# Antibody Fv substitutions against a Bacteroidota four-helix bundle protein

Target sequence: MVWQKAIEFTKIILALTNEIKGHYRLLEQLEAAAASVPQNIAEGKGRVSTKEFIHFLYISRGSLYEAITVVLLLHNINLIDDNKLEELEGLGIEITKMLNSLISKERKKLLAD

Starting Fv: VH: EVQLVESGGGLVQPGGSLRLSCAASGFTSSFVVDTWVRQAPGKGLEWVSYIGLSGVNKYYADSVKGRFTISRDNSKNTLYLQMNSLRAEDTAVYYCARQSLFVEFDNRYVWGQGTLVTVSS VL: DIQMTQSPSSLSASVGDRVTITCQASQDIDDLLNWYQQKPGKAPKLLIYDGDELQTGVPSRFSGSGSGTDFTFTISSLQPEDIATYYCQQNLNPPLTFGQGTKVEIK

Co-folded model of the target and the binder:
Amino acid sequence: MVWQKAIEFTKIILALTNEIKGHYRLLEQLEAAAASVPQNIAEGKGRVSTKEFIHFLYISRGSLYEAITVVLLLHNINLIDDNKLEELEGLGIEITKMLNSLISKERKKLLAD
Amino acid sequence: EVQLVESGGGLVQPGGSLRLSCAASGFTSSFVVDTWVRQAPGKGLEWVSYIGLSGVNKYYADSVKGRFTISRDNSKNTLYLQMNSLRAEDTAVYYCARQSLFVEFDNRYVWGQGTLVTVSS
Amino acid sequence: DIQMTQSPSSLSASVGDRVTITCQASQDIDDLLNWYQQKPGKAPKLLIYDGDELQTGVPSRFSGSGSGTDFTFTISSLQPEDIATYYCQQNLNPPLTFGQGTKVEIK
């Protein structure tokens, strides 16, 4: 579920950035951060080590926070309307909750060793 | 120690208005109080409203949409619930709560002690 | 909206009994389900989060299991202080709905 939600989040961001004019360096940062969310979930899941999986989940979560921060900045300068902010923030919160739950459970496996 | 204290409850006639406040204290960093939950006498818990991190996104239970407004003043660490067009079925103890969006491992959900709202003729 | 159906609505058991409460979500909520204990006149207290995670300071006789739509809360050996009403809550997205509650009493 979390990977599929991250893909949805990234798709919405890529469509959004394609329509915004100006601020191109910030938009490149947003696109990179958004794409990193699902990429790092998948990368971590492909690892056999619990420690490596947790590492990639942390990277994914950090990229998500970066992406949400840029979305909030774009909203503050009126490049994103309230409806788009609601959609992205809502998905971001769902993904954050799922990542935090997954990280917590994987850390417990590591401590049990 | 984190504490949430609700205030503003009381007796009000149907059609009246009240404003609930939830003051947060005991935090060492940014705090986001974000949720109202109510419990009618002898009944279960009912989620009422949520406000997002930016303060722009606001969510309401169907039973209160159009009548209640959630807001937050981050400079005062205070969450508000403006309740208009009150009905008898709004009679409840109202709790504020914090869902920890940034606490990665203990998911601490802090609840206030509640404030009673009574809607009666 | 995600509906949460909790069962049973009440139960009576003896001290030392195993108590089981179930909660069903109307759609997949992953493992994002919380269990609360509420004693009369008190605010709810979080016991279990994310389906099976024990909150700090909560006795190990409390446990949770499940994911997707079907969740179970268990008290392995009921104690007198466990008399309370228990609620599940989905924590995926608003509205963050509760189950209707289960009153637990001692025979």

The target is a four-helix bundle protein from Bacteroidota, possibly one domain of a longer chain. The site is almost entirely helical, with exposed nonpolar residues (Leu85, Ile93) among acidic ones (Glu86, Glu89, Glu94) and basic ones (Arg61, Lys97, Lys105, Lys108). Numbering is sequential along each chain and follows no antibody scheme. All structures and binding effects are computational predictions, with no experimental measurement behind them.

## The light-chain loops and neighboring heavy-chain contacts

There is reason to expect that light-chain Leu32→Val makes binding weaker than in the starting design. Leu32 packs against target Lys97, and the shorter valine may not reach it. The mutant cannot be placed reliably on the target, so its contacts are unknown.

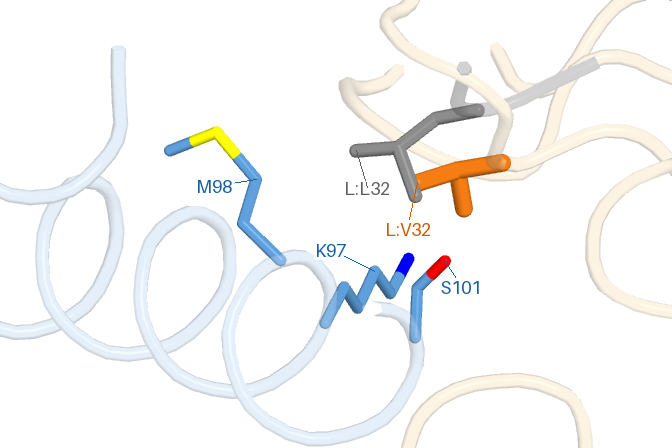
Light-chain Leu32→Val near target Lys97, Met98 and Ser101, with the old side chain gray, the new one orange and target residues blue. In every panel, a dashed line is a polar contact in that particular model; a bond that most other predictions lack is treated as absent in the text.

Judged against the starting design, light-chain Asp31→Thr with Asn91→Tyr confers diminished predicted binding. Asp31 hydrogen-bonds to target Ser101 and forms a salt bridge with Lys105, while Asn91 hydrogen-bonds to target Lys97. A bulky tyrosine could disrupt that lysine contact, but the modelled complex is uncertain and neither substitution is isolated.

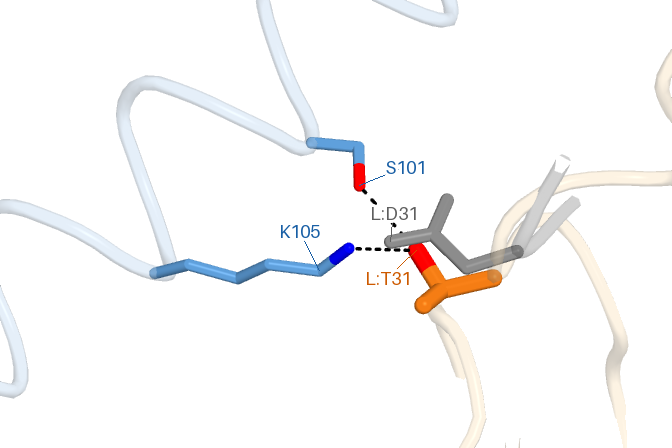
Light-chain Asp31→Thr near target Ser101 and Lys105.

Heavy-chain Val56→Ile with light-chain Asp50→Leu gives a predicted loss of affinity. Val56 rests on target Leu85, and Asp50 lies against target Ser101 with a backbone hydrogen bond to Lys105. Leucine may suit those polar surroundings poorly, or isoleucine may crowd its site; no dependable structure emerges to decide.

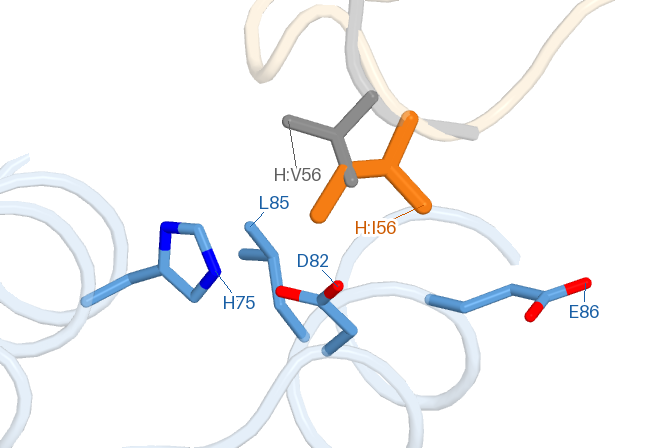
Heavy-chain Val56→Ile near target His75, Asp82, Leu85 and Glu86.

## The second and third heavy-chain loops and their light-chain partners

It would seem that heavy-chain Glu104→Asp leaves predicted affinity lower. Glu104 forms a salt bridge with target Arg61. Aspartate keeps the charge but is one carbon shorter, which suggests that reach matters, although the mutant's binding mode is unresolved.

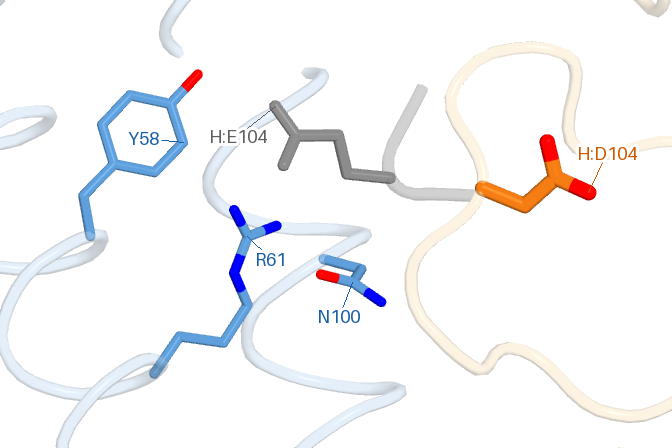
Heavy-chain Glu104→Asp, laid onto the earlier design's pose, near target Tyr58, Arg61 and Asn100.

Heavy-chain Tyr59→Trp with Phe105→Leu is expected to make binding weaker. Tyr59 only grazes target Glu86 and Gly90, while Phe105 packs against target Ser104. One side chain grows and the other loses its aromatic ring, but without a trustworthy model the loss cannot be assigned to either.

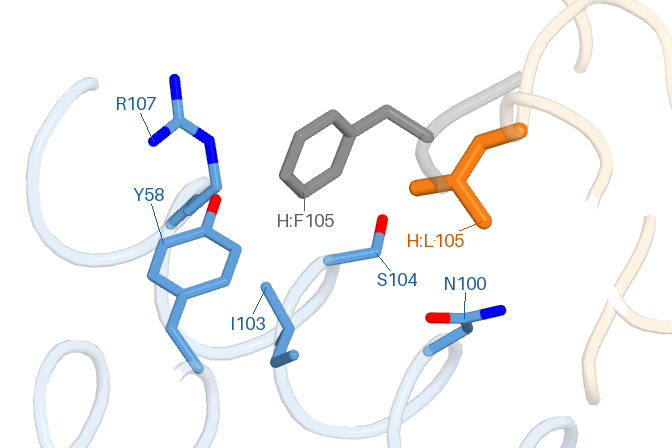
Heavy-chain Phe105→Leu near target Tyr58, Asn100, Ile103, Ser104 and Arg107.

Relative to the starting design, heavy-chain Ser54→His with light-chain Leu54→Tyr confers poorer predicted binding. Ser54 makes a backbone hydrogen bond to target Glu89, whereas Leu54 has no consistent contact. Histidine may be too large for this close approach, though the mutant's placement is again uncertain.

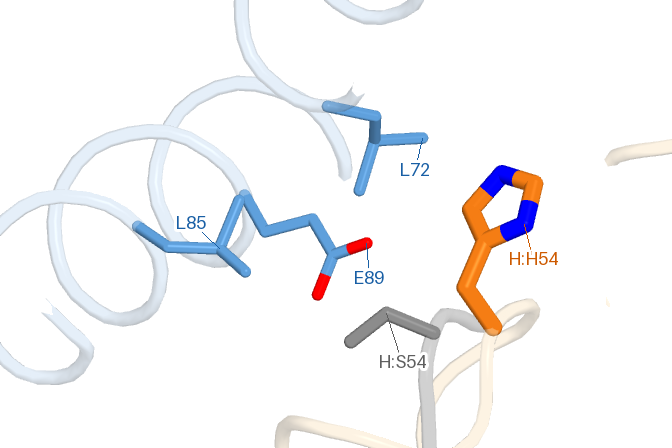
Heavy-chain Ser54→His near target Leu72, Leu85 and Glu89.

Heavy-chain Asn57→Val with light-chain Asn93→Arg gives a large predicted gain in affinity. Asn57 hydrogen-bonds to target Glu89 and the backbone of Glu86; valine instead packs against both residues and Leu85. Arg93 replaces a hydrogen bond to target Glu94 with a salt bridge, despite lying near the like-charged target Lys5. Both nonpolar packing and charge pairing plausibly contribute. This mutant becomes the best design so far.

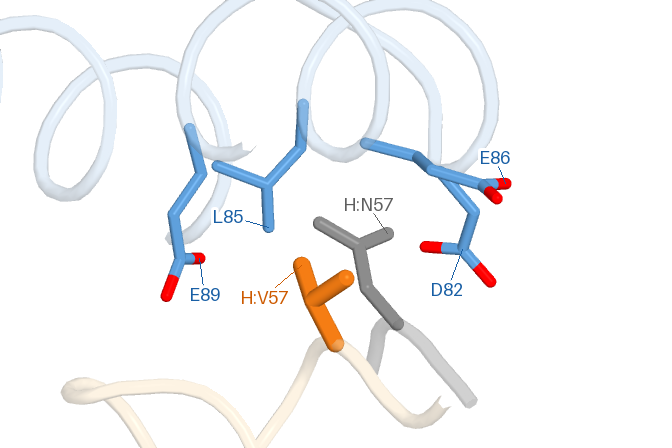
Heavy-chain Asn57→Val near target Asp82, Leu85, Glu86 and Glu89.

## Around target Ser101 and Lys105

Light-chain Asp31→Ser appears to leave predicted affinity higher, and it is carried forward. Serine keeps the hydrogen bond to target Ser101 but gives up the salt bridge with Lys105, so the contacts alone do not explain the gain. A small neutral group may be easier to bury here, particularly as light-chain Asp52 already pairs with that lysine.

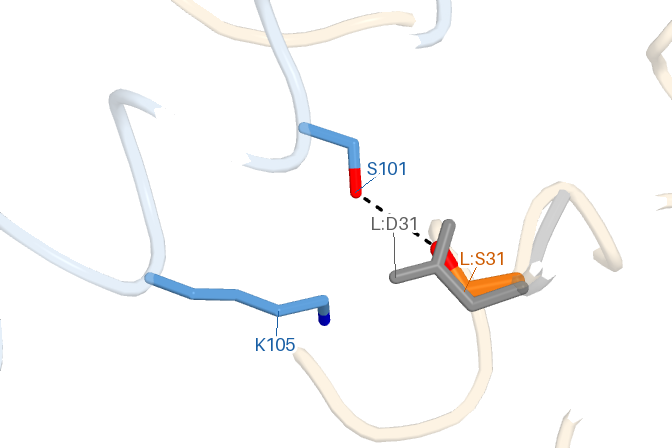
Light-chain Asp31→Ser near target Ser101 and Lys105.

There is reason to expect that light-chain Asp52→Trp with Leu96→Glu weakens binding. Trp52 trades a salt bridge with target Lys105 for packing on Lys105 and Lys108. Glu96 forms a salt bridge with target Lys97, which leucine scarcely reaches. Elsewhere, light-chain Asp50 and Glu53 lose their bonds to Lys105, and Asn91 loses a hydrogen bond to Lys97. The new contacts probably fail to repay this damage to the polar network, and the pair is dropped.

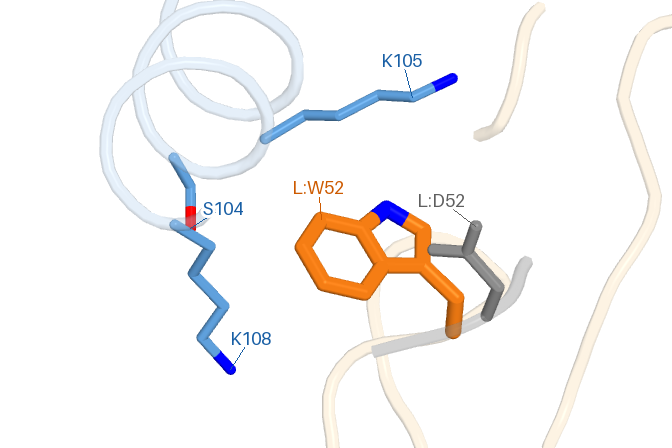
Light-chain Asp52→Trp near target Ser104, Lys105 and Lys108.

Against the best design so far, heavy-chain Phe102→Trp with light-chain Ser31→Trp confers greatly diminished predicted binding. Phe102 packs on target Tyr65, whereas its replacement only brushes Thr96. Trp31 packs on target Leu102 and Lys105 but loses the Ser101 hydrogen bond, and light-chain Asp30 loses contact with target Met98. Either large ring could be disturbing the fit.

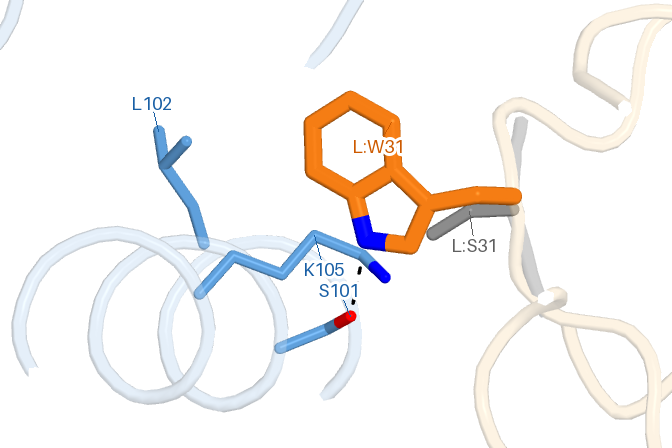
Light-chain Ser31→Trp near target Ser101, Leu102 and Lys105.

Light-chain Asp50→Asn leaves predicted affinity about equal and is not retained. The similarly shaped asparagine preserves both the packing on target Ser101 and the backbone hydrogen bond to Lys105. Negative charge therefore seems dispensable here.

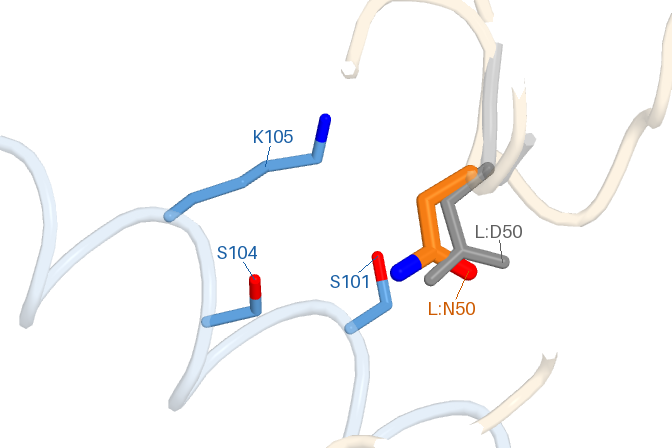
Light-chain Asp50→Asn near target Ser101, Ser104 and Lys105.

## The first and third heavy-chain loops

It would seem that heavy-chain Gln99→Lys with Phe105→Trp leaves predicted affinity roughly where it was. Lys99 packs against target Lys97 in place of glutamine's hydrogen bond. Trp105 loses the contact that phenylalanine makes with target Arg107 in the best design so far, while heavy-chain Glu104 gains packing on target Tyr58. These changes may offset one another, and neither substitution is kept.

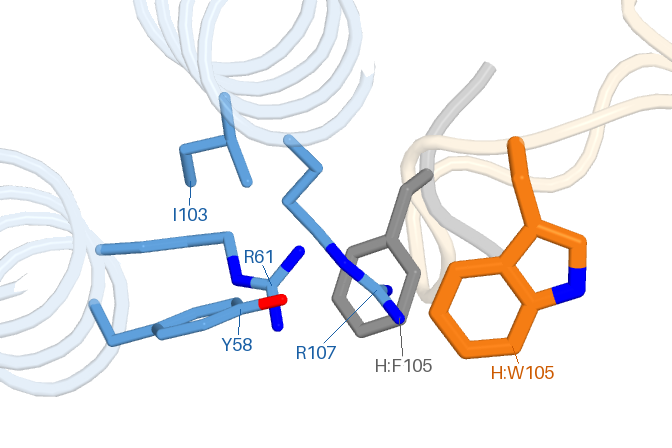
Heavy-chain Phe105→Trp near target Tyr58, Arg61, Ile103 and Arg107.

Heavy-chain Phe31→Gly with Gln99→Glu is expected to make binding stronger, and both are carried forward. Phe31 has no stable contact, and glycine only skims target Tyr65. Glu99 turns the hydrogen bond to target Lys97 into a salt bridge with packing. Heavy-chain Val33 and Leu53 gain packing on target Ile93 and Ile68, respectively, and heavy-chain Leu101 gains a backbone hydrogen bond to target Asn100. In exchange, heavy-chain Asn107 loses its contacts with Lys97, and light-chain Glu53 loses its salt bridge with target Lys108. The new charge pair may help, as may loops settling closer without the phenylalanine ring, but the effects cannot be separated.

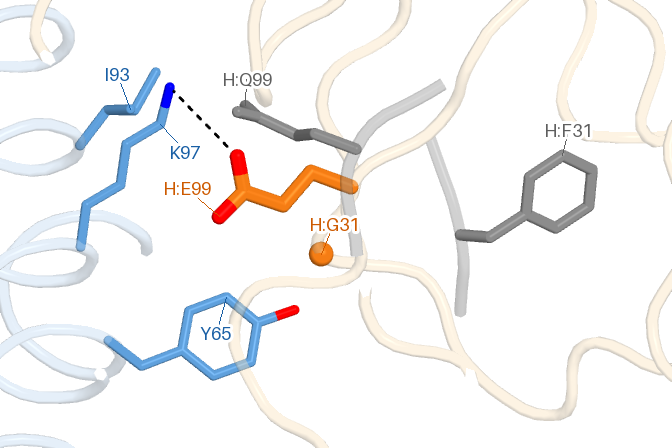
Heavy-chain Gln99→Glu and Phe31→Gly near target Tyr65, Ile93 and Lys97.

Compared with the best design so far, heavy-chain Ser30→Glu confers essentially no change in predicted binding and is not adopted. Both side chains make only glancing contact with target Tyr65, so this position probably contributes little.

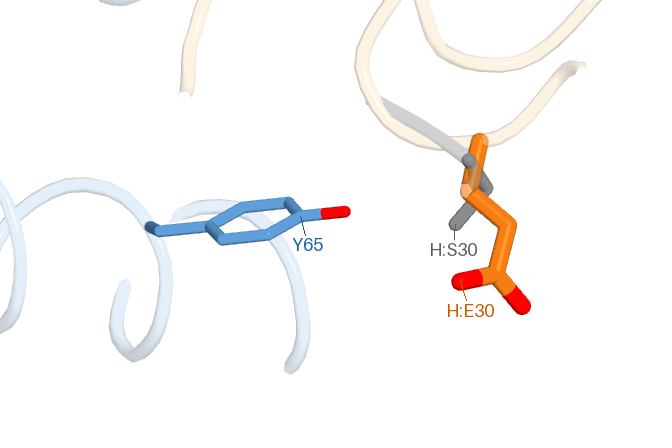
Heavy-chain Ser30→Glu near target Tyr65.

## The resulting interface

The best design overall carries heavy-chain Phe31→Gly, Asn57→Val and Gln99→Glu with light-chain Asp31→Ser and Asn93→Arg. It is predicted to bind far better than the starting design, and its interface is modelled with confidence.

Final Fv: VH: EVQLVESGGGLVQPGGSLRLSCAASGFTSSGVVDTWVRQAPGKGLEWVSYIGLSGVVKYYADSVKGRFTISRDNSKNTLYLQMNSLRAEDTAVYYCARESLFVEFDNRYVWGQGTLVTVSS VL: DIQMTQSPSSLSASVGDRVTITCQASQDIDSLLNWYQQKPGKAPKLLIYDGDELQTGVPSRFSGSGSGTDFTFTISSLQPEDIATYYCQQNLRPPLTFGQGTKVEIK

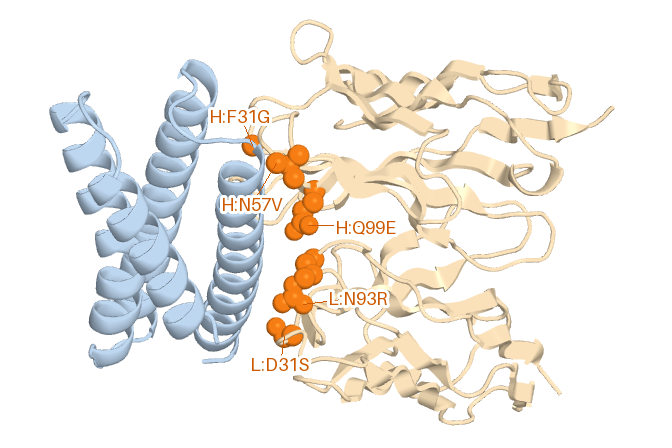
The whole final complex, with the target pale blue, the binder pale orange and side chains that differ from the start as orange spheres.

The predictions favor compact nonpolar side chains at heavy-chain 56 and 57 over target Leu85, with heavy-chain Val33, Leu53 and Leu101 covering target Ile93 and Phe102 against target Tyr65. Target Lys97 is a hub, met by heavy-chain Glu99 and light-chain Leu32 and Asn91. Opposite charges also pair light-chain Arg93 with target Glu94 and light-chain Asp52 with target Lys105. Near target Ser101, the models favor a small hydrogen-bonding residue at light-chain 31 and accept aspartate or asparagine at light-chain 50.

The predictions argue against shortening light-chain Leu32 or heavy-chain Glu104. They also caution against larger rings at heavy-chain 54 and 102 and light-chain 31, 52 and 91, although each was tested only alongside another substitution.